# Side-chain swaps in a minibinder against tubulin-specific chaperone A

The target is tubulin-specific chaperone A from Sordariomycetes: MPAPSPLTIATQAVNRLVKEEQYYQKELAQQTERVKKLEAEAANSKDGGGDDNAEFMLRQERKAIEETKTMFLPLSEKIGEAVRRLEEQIATAESEGGSADEMAKAKEALESGRAVGQPAAV

The starting design is a 65-residue minibinder: SKKEKLAAISIAQAIVDVVMDGLIGATRKYMPSEKKQEALVSVLRNTKRSLRIRLLLMRLAVEDD

Folding the sequences together gives this model.
């Protein structure tokens, strides 16, 4: 099998990082929902005094949320770098007559990478 | 080599995903106490995430080399 082109390498790099960002966005949403449920359970159990499980899980989930939040800045920075490299490879491929299939995939990856770094109203 | 390091990281990530998802699934299927089940699932999810974060940071460091 021939080695992947620089265009394909740049495309794959953006796609991988976008998938990782999406993974952590989903994780944060799920963590936040679990914390809300645990907070409600803890509030309802204050008088009971026997819900050490909810307190343990709440402490663990809050730590987990902080850990997840630390990922978004480095991912955003790496996605921006990967998008810039992809833009360069798209320009090169347009100048040199690259594969139409590779170009289509590259432009899809570019769109997704740019969307991650921008507000939804853009 | 850089290529070998990246391949090893990808294999490790796949192993982490398969093992941790399997443990979570087994916990949900075989643990009878709902409270103990949720506590163990929480620990397993957090462990999976921590391992994935370490592997991603390793990949980013290797790619910068």

The binder's second helix lies along a helical surface of the target. There the target offers glutamates (E20, E27, E61, E67), nonpolar and aromatic side chains (Y23, Y24, F56, M57, M71, L75) and basic residues (R16, R34, K78). All structures here are computer models, and every effect on binding is calculated from them rather than measured. Each round modifies the best design so far, and its swaps are kept only if the calculation favors them.

## Round 1: D64S

Binder D64 forms a salt bridge with target K78 but lies near the like-charged target E81. Serine is predicted to be tolerated, without gain. It hydrogen-bonds to K78, so losing the bridge may be offset by relief from repulsion.

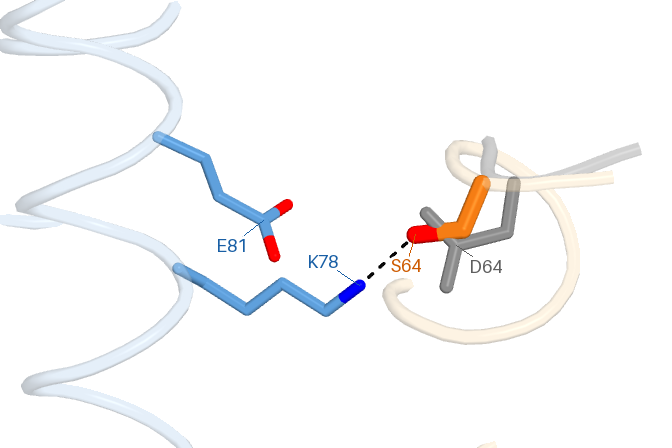
D64S beside target K78 and E81, with the old side chain gray, the new one orange and target residues blue. Throughout, dashed lines are the polar contacts of just the one model drawn; the text follows the consensus of the predictions, so the two can differ.

## Round 2: K48Y

Binder K48 only grazes target Y23. With tyrosine here, predicted affinity is essentially unchanged. The ring rests against Y23, but binder R45 loses its salt bridge to target E61, perhaps cancelling any benefit.

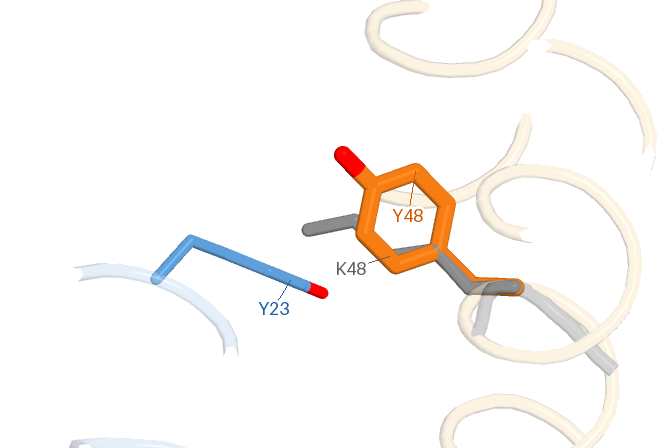
K48Y beside target Y23.

## Round 3: R49L and R54K

Binder R49 pairs with target E27 and E67 and contacts A64, while binder R54 has no stable partner on the target. The calculation strongly disfavors the double swap, and no reliable pose emerges. Placing leucine among glutamates is a plausible cause, although R54K cannot be excluded.

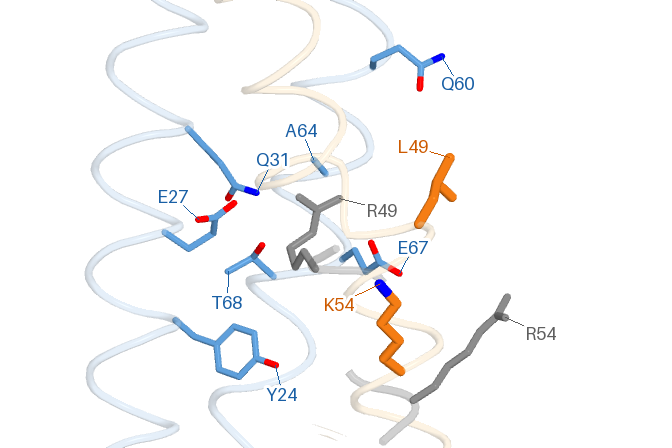
R49L and R54K overlaid on the earlier pose, near target E27, A64 and E67.

## Round 4: L60F

Binder L60 rests against target K78. Phenylalanine gives higher predicted affinity and is kept. Its ring reaches target L17 and P74 as well as K78, and binder L57 now meets target M71. The larger side chain probably covers nonpolar surface that leucine leaves exposed.

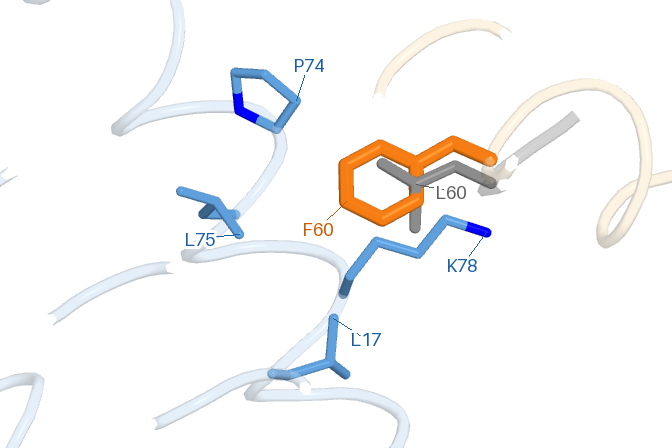
L60F among target L17, P74, L75 and K78.

## Round 5: A39L, R49K and F60T

Binder A39 brushes target N53 and M57, R49 bridges target E27 and E67, and F60 covers target L17, P74 and K78. Together the swaps are predicted to be severely damaging. The binder cannot be placed with confidence. Losing the aromatic ring may contribute, but the three effects are not separable.

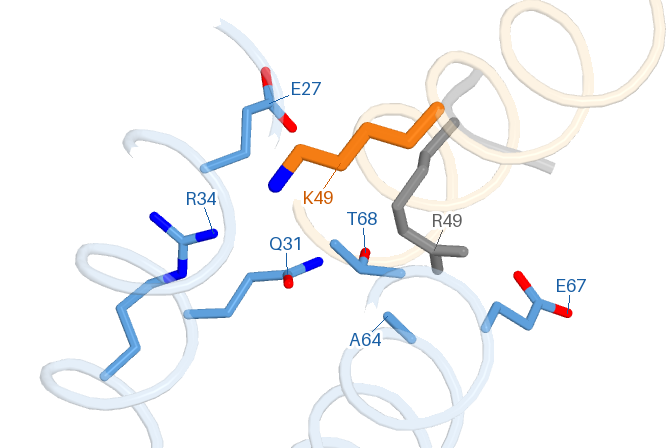
R49K near target E27, A64 and E67.

## Round 6: R45K

Binder R45 lies against target R34 despite their shared positive charge. Predicted affinity is lower with lysine, which makes no lasting target contact. Charge alone seems insufficient: arginine's flat guanidinium group can stack on another arginine, whereas lysine's amine cannot.

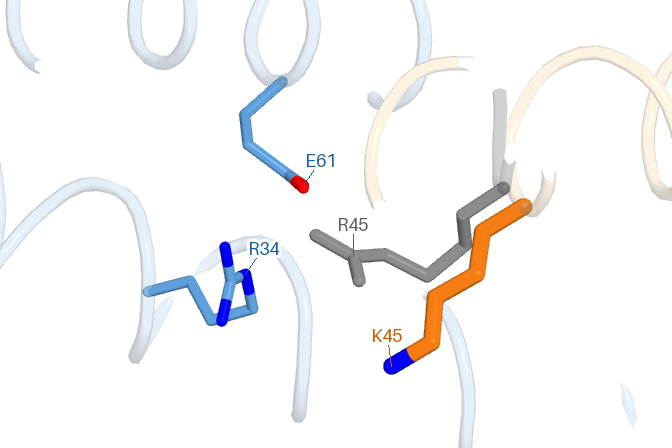
R45K with target R34 and E61.

## Round 7: A39F and R49N

Binder A39 scarcely reaches target N53 and M57, whereas R49 holds its salt bridges to target E27 and E67. The calculation strongly favors this pair, and both swaps enter the best design so far.

F39 sits on target F56 and M57, and N49 hydrogen-bonds to target T68. Elsewhere, binder R52 gains a hydrogen bond to target Y24 and binder E63 a salt bridge to target K78, although binder E38 approaches the like-charged target E41. A shorter polar residue at 49 may let the helix seat better, but this round alone cannot apportion the credit.

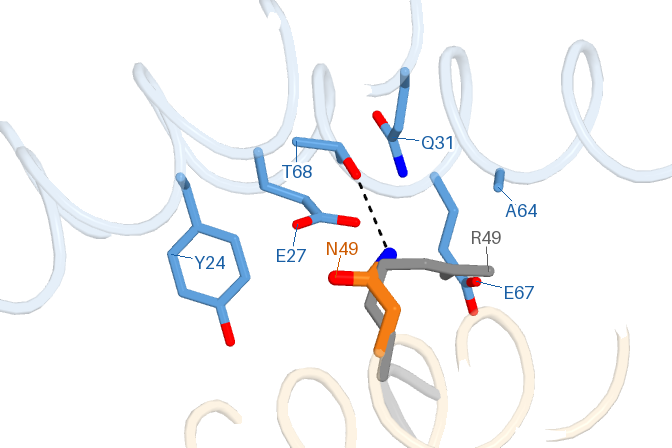
R49N among target Y24, E27, E67 and T68.

## Round 8: K35H, R45A and I53L

Binder K35 now pairs with target D51, R45 leans on target R34, and I53 nestles among target Y24, E67 and M71. Predicted affinity is far lower after these swaps, and the model finds no dependable binding arrangement. Disturbing separate anchors along the helix may be responsible, with no single swap identifiable as the cause.

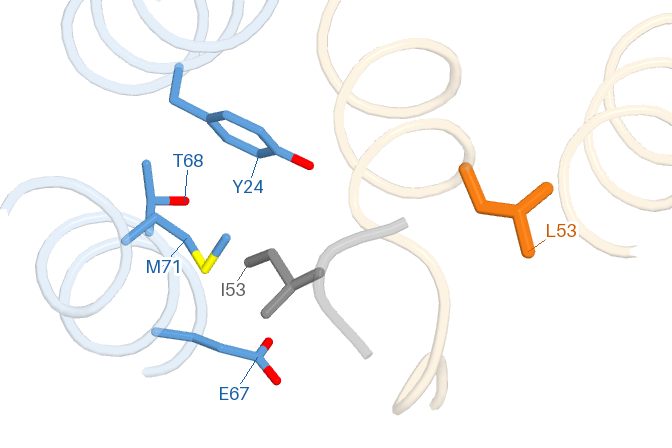
I53L superimposed on the earlier pose, with target Y24, E67 and M71.

## Round 9: R52M

Binder R52 engages the target through a salt bridge to E20, packing with Y23 and a hydrogen bond to Y24. Methionine is disfavored by the calculation. It makes only a backbone hydrogen bond to Y24. New contacts elsewhere, including binder Q13 with target E20, apparently fail to compensate for the lost charge pair and packing.

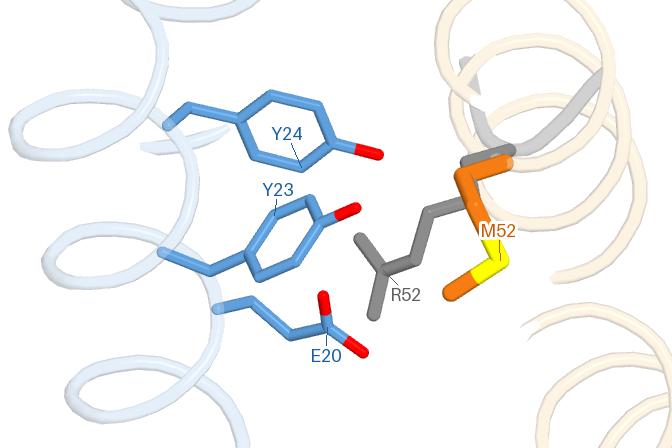
R52M beside target E20, Y23 and Y24.

## Round 10: D64Y

Binder D64 still pairs with target K78, close to E81. Tyrosine is predicted to be highly damaging. It lies against K78 and hydrogen-bonds to E81, but binder R52 loses its bond to target Y24, and binder L57 leaves target P74. Since serine is tolerated in an earlier background, bulk is a likelier problem than lost charge.

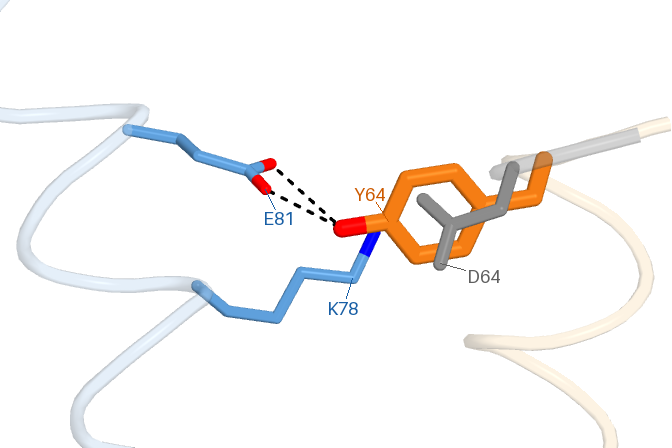
D64Y with target K78 and E81.

## Round 11: F39A and S42T

Binder F39 covers target F56 and M57, and binder S42 also touches M57. The pair is predicted to be neutral and is not kept. A39 makes only glancing contact, while T42 meets target M57, Q60 and E61. Binder V43 regains target F56, and R45 its bridge to target E61, which may make up for the missing ring.

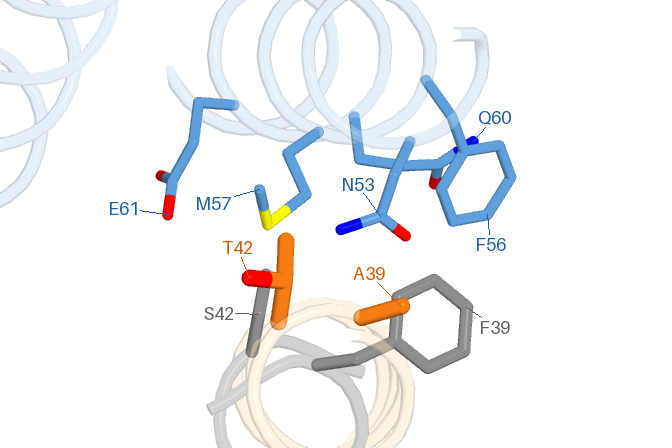
F39A and S42T near target F56, M57, Q60 and E61.

## Round 12: I53W and L56R

Binder I53 contacts target Y24, E67 and M71, and binder L56 contacts target E20 and M71. With both replaced, predicted affinity is lower. W53 extends to target P74 and L75, and R56 forms a salt bridge with E20, but binder N49 loses its bond to target T68 and R45 its packing with target R34. The larger residues may shift the helix away from those contacts.

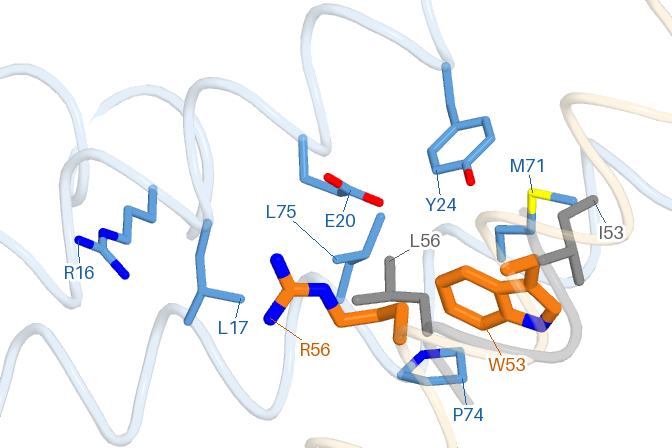
I53W and L56R among target E20, Y24, M71, P74 and L75.

## Round 13: R59Y

Binder R59 sits near the like-charged target R16. The calculation heavily disfavors tyrosine and yields no trustworthy pose. The contacts do not explain this, since the swap removes an apparent repulsion.

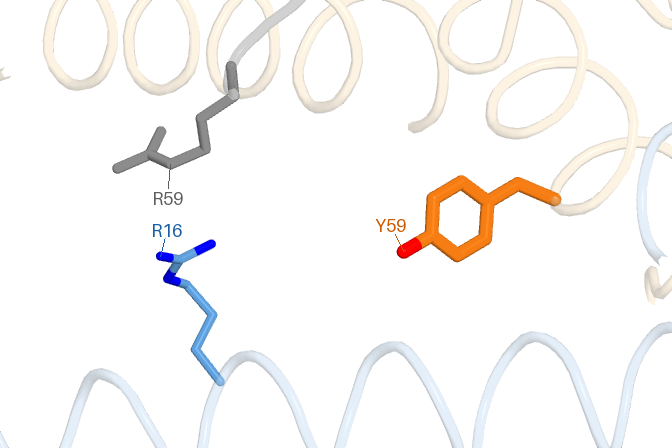
R59Y placed on the earlier pose, beside target R16.

## Round 14: R45S

Binder R45 remains against target R34. With serine, predicted affinity is much lower, and the binder's placement becomes uncertain. Like the lysine and alanine variants, this is consistent with a need for arginine's reach and flat head group.

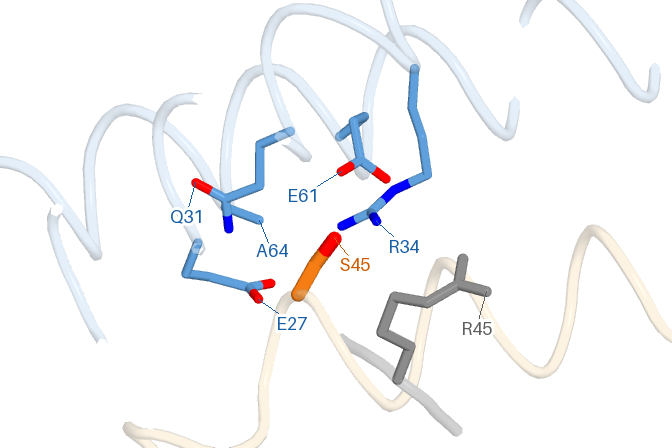
R45S overlaid on the earlier pose, near target E27, R34 and E61.

## Round 15: D17P, F39A and S42T

D17, in the binder's first helix, has no persistent target contact; F39 lies on target F56 and M57, and S42 on M57. The combination is predicted to be advantageous, and all three swaps are kept.

A39 touches target F56, T42 meets target M57 and E61, and binder N46 hydrogen-bonds to the backbone of target Q60. Binder V43 and R45 recover the same partners as in round 11. That neutral variant differs only in lacking D17P, so proline appears to supply the gain in this setting. It makes no stable target contact and may act through the binder's own conformation.

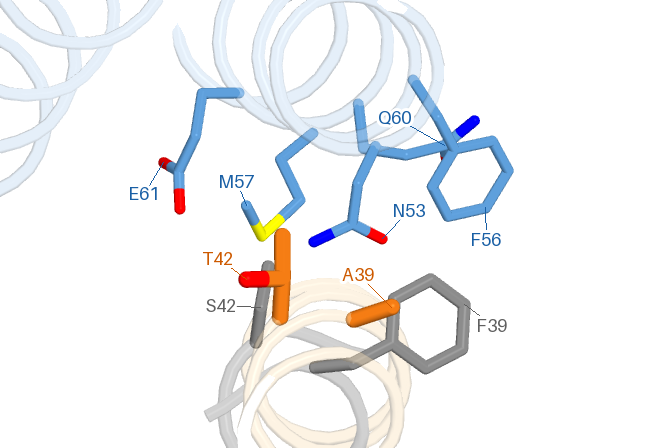
F39A and S42T with target F56, M57, Q60 and E61.

## Round 16: N49M

Binder N49 touches target E27 and hydrogen-bonds to target T68. Methionine is predicted to be very damaging. It lies against target Y23, Y24 and E27, but the T68 bond disappears, as does the bond from binder R52 to Y24. Nonpolar packing seems a poor substitute for these polar links.

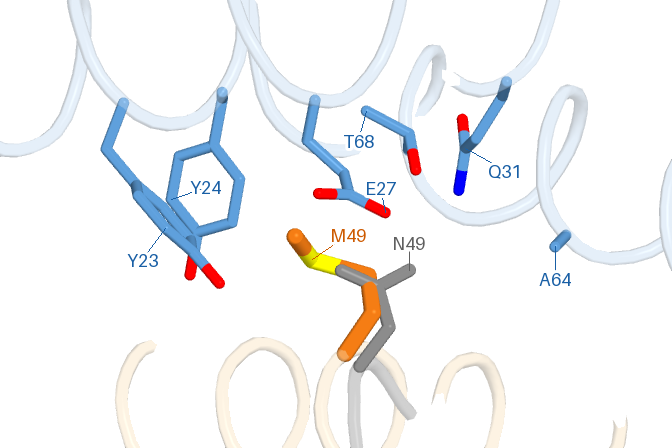
N49M among target Y23, Y24, E27 and T68.

## The final design and the target's preferences

The best design overall comes from round 15. It carries D17P, S42T, R49N and L60F, and its predicted affinity is far higher than that of the start, with a confidently modelled interface.

Its sequence is: SKKEKLAAISIAQAIVPVVMDGLIGATRKYMPSEKKQEALVTVLRNTKNSLRIRLLLMRFAVEDD

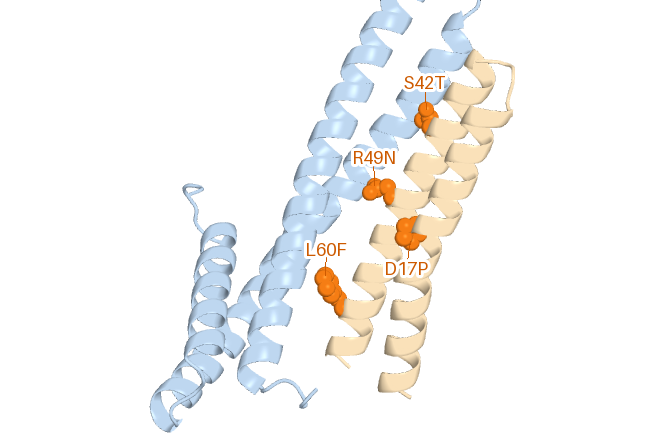
The final complex, with the target pale blue, the binder pale orange and side chains differing from the start as orange spheres.

The predictions favor a helix that matches alternating polar and nonpolar patches. Its polar anchors are arginine at binder position 45, against target R34 and E61; asparagine at 49, bonded to target T68; and arginine at 52, engaging target E20, Y23 and Y24. Binder I53, L56 and L57 surround target M71, and phenylalanine is preferred over leucine at 60, beside target L17, P74, L75 and K78. Binder A39, T42 and V43 suffice around target F56 and M57, while acidic residues at 63 and 64 pair with K78. Proline at binder position 17 and arginine at 59 are also favored, for reasons the contacts leave open.

The calculations argue against shortening binder R45, placing methionine at 49 or 52, introducing tyrosine at 59 or 64, and combining tryptophan at 53 with arginine at 56. Extra local contacts bring no predicted gain in the variants that sacrifice the side-chain hydrogen bonds to target Y24 or T68.